Scientist: What surface does the binder cover?

Colleague: Two helices and their adjoining loops on RuvC, a Holliday junction resolvase from a viral metagenome. The patch mixes aromatic and aliphatic side chains with charged ones. All structures and binding effects here are model predictions, so experiments might show something different.

Scientist: The target sequence is: MLIIGVDPGPEYSAWLRWSYPEEEILDMEICKSEDLVLRIIQYPFDVLSVEHFACMGQMVSRSVFDTCYWIGELRSWAKAWSTKWFPIFRKDIKMYFCEDNRVKDKNIRRALIDRFGEPGTKKAKGKLYGVKKDLWSALAIAVYTADMLNS

The starting minibinder, 76 residues long, is: NKKIKALRKEIEEIEAQIDASTDKDEKEELAYAILKRLFQIIEEMKADPDVSDEEIADAKAYMLAKGYSLSGKVFN

Structure prediction before any mutation:
């Protein structure tokens, strides 16, 4: 099973292609959101899992609208190719990995490292070698999705 | 450019294989092979100083439109 997890942003997005049951990162990148679809459609995948957000009584910013535009392009592609589509909410990721929906990103990263090992170095690469910045969020989304679909 | 011409020829050959195929899984794999080559063409265009930003934007739009067209060939 090949899963692309996406942490979309208004200007830059992180995506990661995850292999289950092998539990391996096949590809990952932080790219301009305007190029996101072109970057991912070169690779085979069965599932497209994308972080969504809910507006909970706040003013919706321009960056939220821009991010929704990129999510819409991903959904359009998934529909055309009959790709399985999974909207993911950040609170569900937090509850899954940390049993607390108020944790910080660093706590989710720690949980992933505890499960899969330290990223390591160029000479001693771990499974998570090269994961950085928002790629931690994309990894969490992909791992969560794989676990939910195969539990 | 020689690399772009070679890639375009490969795409034509793969399209002929899709049109001759009756196996959905085979057609899908061939469609990914086309999309990968279209992306390689875009990368070659970016490296070519004689290619304008407008030509690159047109190639990106073409690749996306081709992807939607290929979904029709895979799924009917």
């Amino acid at each position: 099973m090949l899963i692309i997890g996406v942490d979309p942003g208004p200007e830059y997005s992180a995506w990661l292609r995850w292999s289950y049951p092998e539990e391996e990162i096949l590809d990952m990148e932080i790219c301009k959101s305007e190029d996101l679809v072109l970057r991912i459609i070169q690779y085979p995948f069965d599932v497209l899992s994308v972080e969504h957000f809910a507006c909970m009584g706040q003013m919706v910013s321009r960056s939220v609208f821009d991010t929704c535009y990129w999510i819409g392009e991903l959904r359009s592609w998934a529909k055309a190719w009959s790709t399985k589509w999974f909207p993911i909410f950040r609170k569900d990721i937090k509850m899954y990995f940390c049993e607390d929906n108020r944790v910080k990103d660093k706590n989710i990263r720690r949980a992933l490292i505890d499960r899969f090992g330290e990223p390591g170095t160029k000479k001693a690469k771990g499974k998570l070698y090269g994961v950085k910045k928002d790629l931690w969020s994309a990894l969490a989304i992909a791992v969560y999705t794989a676990d939910m679909l195969n539990s | 450019n020689k690399k772009i011409k070679a890639l375009r020829k490969e795409i034509e050959e793969i399209e002929a294989q899709i049109d001759a195929s009756t196996d959905k899984d085979e057609k899908e794999e061939l469609a990914y092979a086309i999309l990968k080559r279209l992306f390689q063409i875009i990368e070659e265009m970016k490296a070519d100083p004689d290619v304008s930003d407008e030509e690159i934007a047109d190639a990106k739009a073409y690749m996306l439109a081709k992807g939607y067209s290929l979904s029709g060939k895979v799924f009917n």

Call the best design so far the template. Is binding lower or higher after Y32N, in the binder's second helix?

Colleague: Far lower, by prediction, so the template stays. Binder Y32 rests against target I41, Y43 and P44, whereas the asparagine variant cannot be placed reliably. A small amide probably cannot replace a ring against this loop.

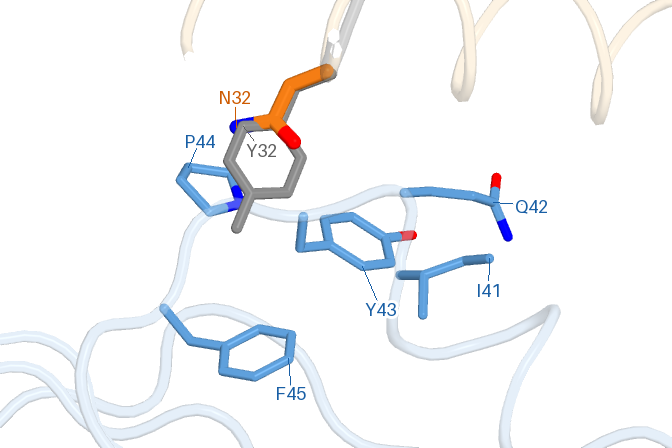
Y32N laid onto the template's pose, with the old side chain gray, the new one orange and target I41, Q42, Y43, P44 and F45 blue. These views use one predicted model apiece and draw its polar contacts as dashes; the text follows the consensus of the predictions, so the two can differ.

Scientist: What would you expect from Y32F+G67L?

Colleague: Expect much weaker binding, with no dependable pose. Phenylalanine keeps the ring at binder position 32 but drops the hydroxyl. Leucine adds bulk in the third helix, where the backbone of binder G67 hydrogen bonds to target W81. Crowding there is plausible, but this step cannot separate the two substitutions.

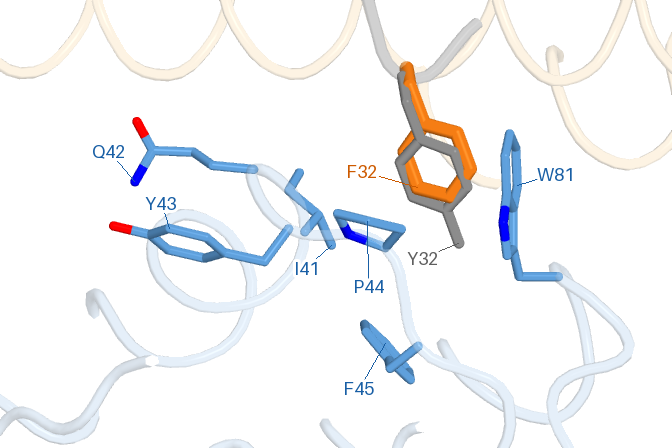
Y32F beside target I41, Q42, Y43, P44, F45 and W81.

Scientist: What is the expected outcome of L35T+K60Y?

Colleague: Probably greatly diminished binding. Binder L35, in the second helix, touches target W77, while binder K60, in the third, forms a salt bridge with target D35 and leans on L38. The variant has no trustworthy placement. Threonine offers less nonpolar surface and suits helices poorly, and tyrosine removes the charge, so either could be responsible.

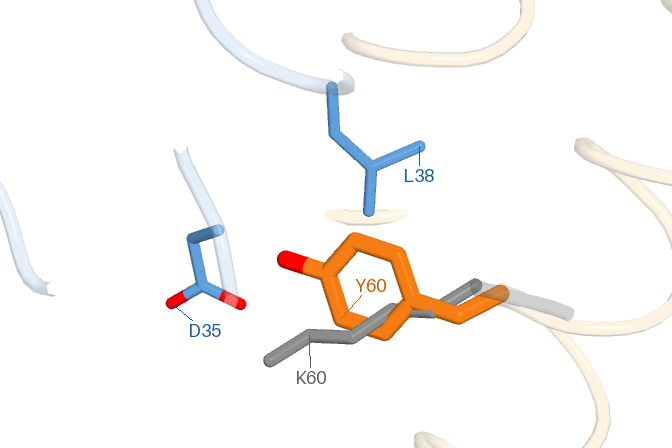
K60Y laid onto the template's pose near target D35 and L38.

Scientist: Does the K60M variant bind more tightly than the template?

Colleague: No, it is predicted to bind far less tightly, and again no clear pose emerges. Methionine resembles the lysine stem that lies against target L38, but cannot form a salt bridge with D35. That suggests the positive charge matters, which also fits the previous step.

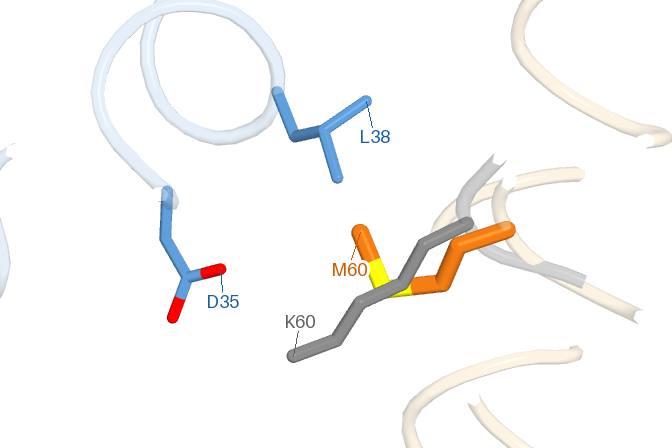
K60M laid onto the template's pose near target D35 and L38.

Scientist: How would you characterise F39W, in the second helix?

Colleague: Strongly favourable: predicted binding improves greatly, and this becomes the template. Phenylalanine meets target R39 and Q42, and tryptophan extends that to D35 and L38. Binder K46 and K60 gain salt bridges to target D35 and E34 respectively, and binder M63 reaches target Q42, although binder L35 and L64 lose target W77. The broader ring seems to cover more of the target helix and settle the binder against it.

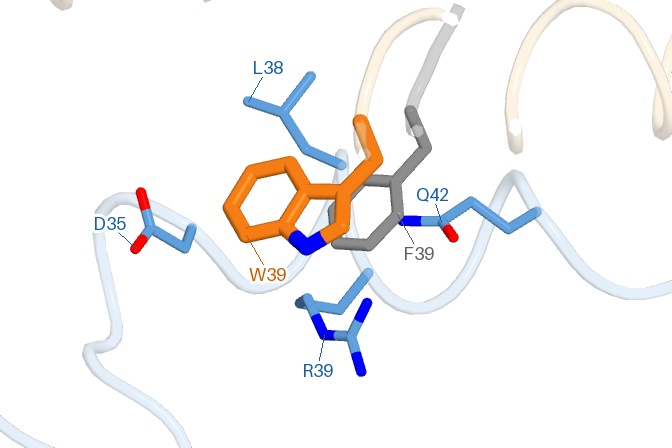
F39W with target D35, L38, R39 and Q42.

Scientist: Is the interaction likely to be reinforced by W39L?

Colleague: No, likely undermined, so W39 stays. Of tryptophan's four target partners, leucine keeps only Q42. The contacts with target W77 return and binder E43 pairs with target R39, but binder K60 loses target E34, and binder Y32 and K36 lose target Q42. Being nonpolar is apparently not enough here without a broad surface.

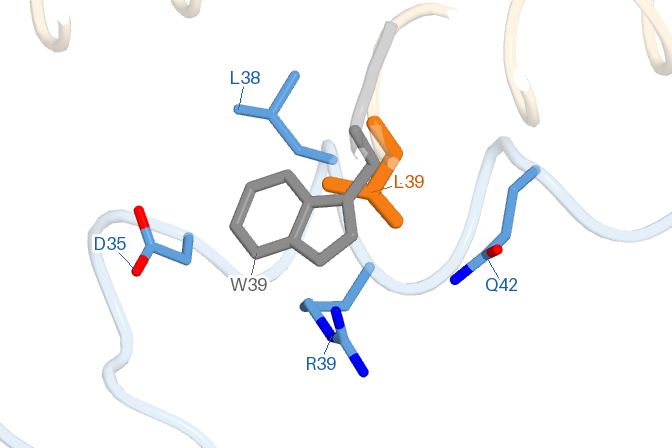
W39L with target D35, L38, R39 and Q42.

Scientist: Is binding lower or higher after S71K, in the third helix?

Colleague: Higher in the prediction, and K71 joins the template. Both serine and lysine lie against target W81. A long, positively charged side chain can suit an aromatic face, which may help. Yet binder M63 loses target I41, and binder G67 and Y68 lose their hydrogen bonds to target W81 and S76, so the contacts alone don't explain the gain.

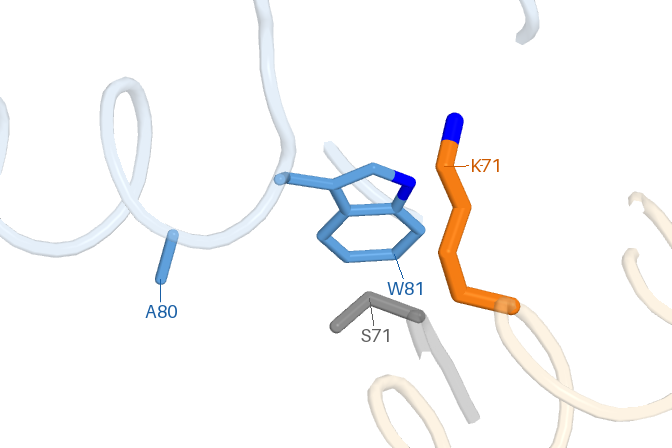
S71K beside target A80 and W81.

Scientist: What would you expect if Y32H+F75D were applied?

Colleague: Expect stronger binding, and both are carried forward. Histidine keeps a ring against target Q42, Y43 and P44, and adds hydrogen bonds to the backbone of I41 and Y43. Binder position 75, near the end of the third helix, has no lasting target contact just before or after this step. Binder G67 and Y68 regain their hydrogen bonds, and binder L64 meets target V37. A ring that also bonds to the backbone is an appealing explanation, but neither substitution is tested alone.

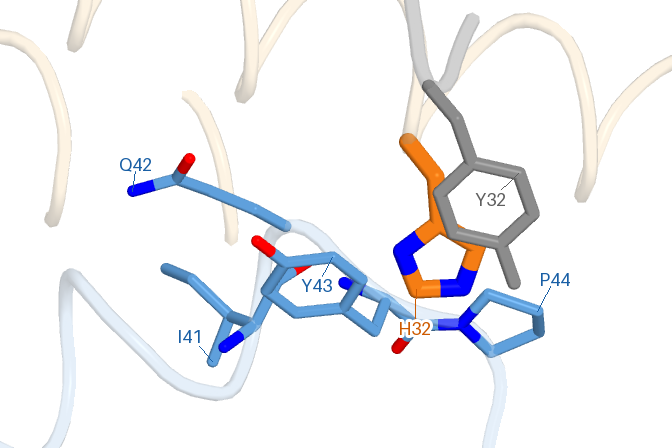
Y32H with target I41, Q42, Y43 and P44.

Scientist: What is the expected outcome of K46L, in the second helix?

Colleague: Probably unchanged binding, so the template keeps its lysine. By now binder K46 only grazes target D35, and leucine makes no persistent contact. Unlike binder K60, this lysine appears too peripheral for its charge to count for much.

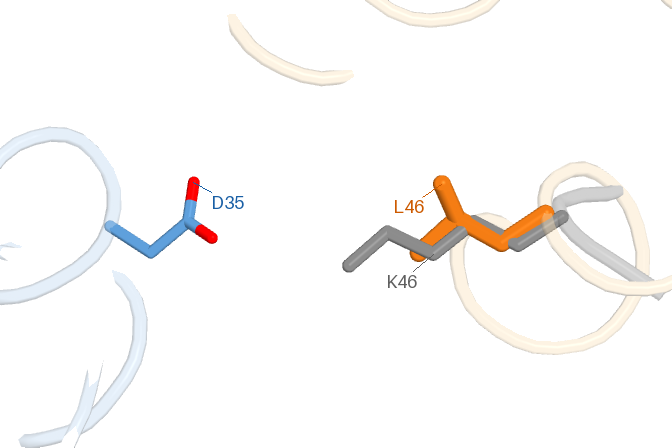
K46L near target D35.

Scientist: Does the E28Q variant bind more tightly than the template?

Colleague: No, about as tightly, as modelled, and it isn't kept. Binder E28, in the second helix, sits against target W81, which glutamine only brushes. Binder L35 gains target Q42, while binder H32 loses its hydrogen bond to target Y43. The negative charge seems dispensable.

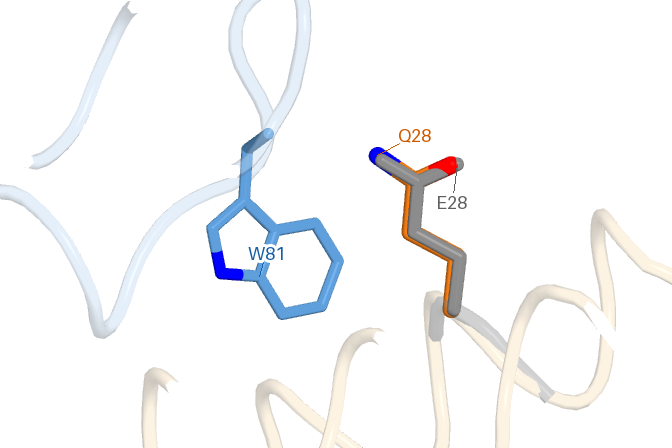
E28Q near target W81.

Scientist: Characterise the effect of K36A, further along that helix.

Colleague: Neutral: predicted binding is essentially unaltered, and the template stands. Lysine touches target Q42 and Y43, and alanine retains just Q42. The extra reach to Y43 apparently contributes little.

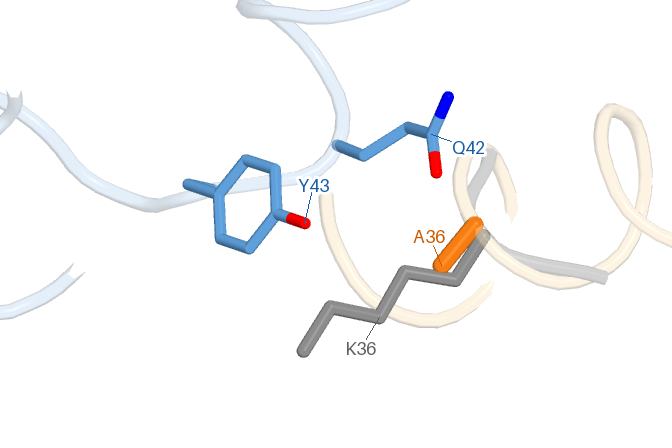
K36A beside target Q42 and Y43.

Scientist: Is M63W, in the third helix, likely to reinforce the interaction?

Colleague: No, it is expected to undermine it severely. Binder M63 nestles among target L38, I41 and Q42, whereas tryptophan finds no stable contact. Binder H32 also loses its bond to target Y43, and binder L64 loses target V37. I infer that a flexible chain fits this space and a rigid double ring does not.

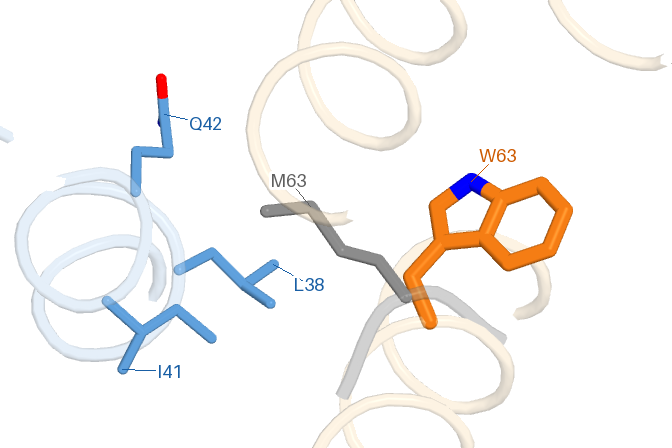
M63W with target L38, I41 and Q42.

Scientist: Is binding lower or higher after G67V?

Colleague: Predicted binding is far lower. Valine touches target I41 and W81, but glycine's backbone hydrogen bond to W81 disappears. So do the bonds from binder H32 to target Y43 and binder Y68 to target S76, along with binder L64's contact with target V37. Binder L35 does gain target Q42. Glycine probably permits a close approach that a larger side chain disturbs, consistent with the earlier pair containing G67L.

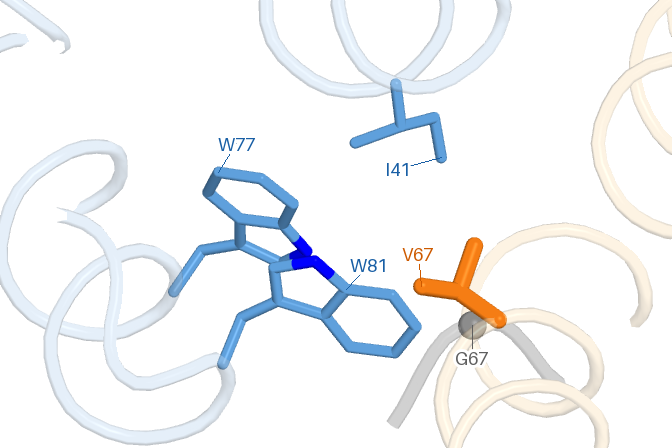
G67V among target I41, W77 and W81.

Scientist: What would you expect from E28Q+A31M, both in the second helix?

Colleague: Expect roughly unchanged binding, so neither is adopted. Methionine rests on target W81, which alanine hardly reaches, while binder position 28 leaves W81 and skims target P44. Binder L35 and Y68 gain contacts with target Q42 and W81 respectively. Against that, binder H32 and G67 lose hydrogen bonds to target I41 and W81, and binder L64 loses target V37. The gains and losses may cancel.

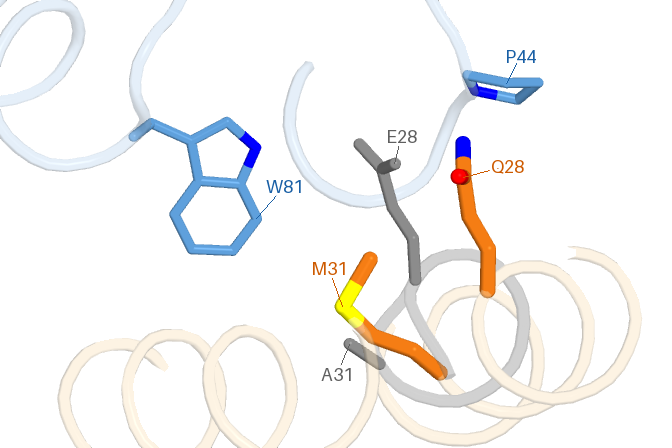
E28Q+A31M near target P44 and W81.

Scientist: What is the expected outcome of K36M?

Colleague: Probably unchanged binding, and the template stays. Methionine covers target Q42 and Y43 just as lysine does. Together with K36A, this suggests that the position needs neither charge nor length.

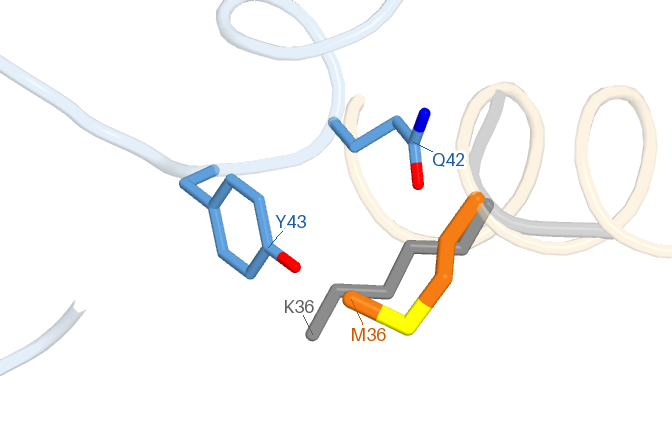
K36M beside target Q42 and Y43.

Scientist: Does L35Y+W39S bind more tightly than the template?

Colleague: No, far less tightly, according to the prediction. Binder L35 touches target I41, and tyrosine adds Q42 and W77. Serine hydrogen bonds to target R39 but gives up tryptophan's packing across D35, L38, R39 and Q42, and binder M63 loses target Q42. Losing the large ring is the likelier cause, given W39L, though the tyrosine may contribute.

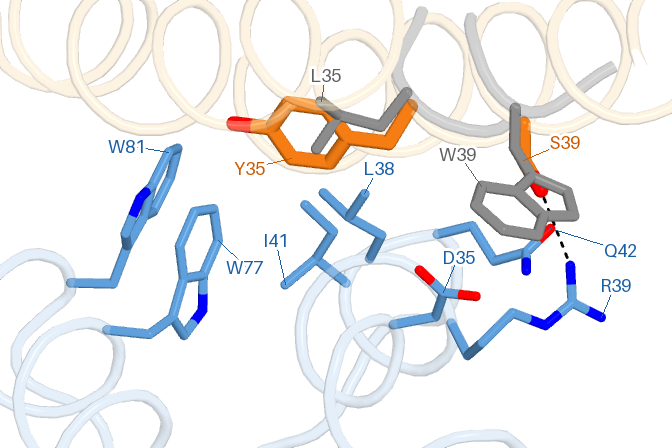
L35Y+W39S with target D35, L38, R39, I41, Q42, W77 and W81.

Scientist: Which design is best overall?

Colleague: The one carrying Y32H+F39W+S71K+F75D. It is predicted to bind far better than the start, with a confidently modelled interface.

Its sequence is: NKKIKALRKEIEEIEAQIDASTDKDEKEELAHAILKRLWQIIEEMKADPDVSDEEIADAKAYMLAKGYSLKGKVDN

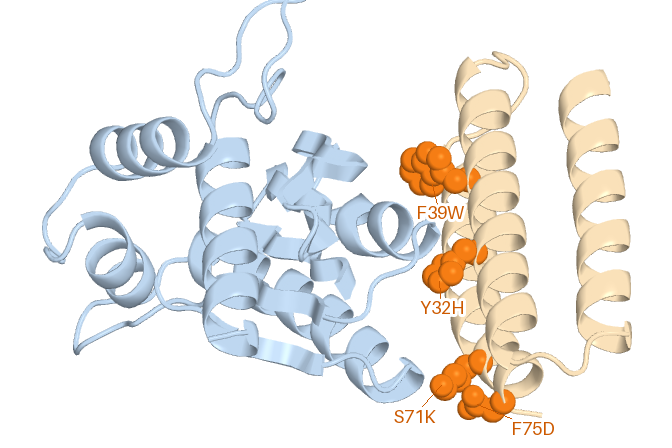
The final complex, with the target pale blue, the binder pale orange and the side chains that differ from the start as orange spheres.

Scientist: So what does this target want from a binder?

Colleague: The predictions favour a broad aromatic side chain at binder position 39, with tryptophan spanning target D35, L38, R39 and Q42. They favour a positive charge at binder position 60 beside target D35, flexible methionine at binder position 63, and glycine at binder position 67, whose backbone bonds to target W81.

At binder position 32 they favour a ring against the target loop around Y43. Histidine adds backbone hydrogen bonds there, though its gain is seen only alongside F75D. Lysine does better than serine at binder position 71, next to target W81. Binder Y68 covers target S76, W77 and A80, but is never varied, so its importance is untested.

Binder positions 28, 36 and 46 tolerate the substitutions tried, while position 35 changes only in pairs and remains uncertain. The predictions argue against shrinking binder position 39, removing the ring at 32, neutralising 60, or adding bulk at 63 or 67.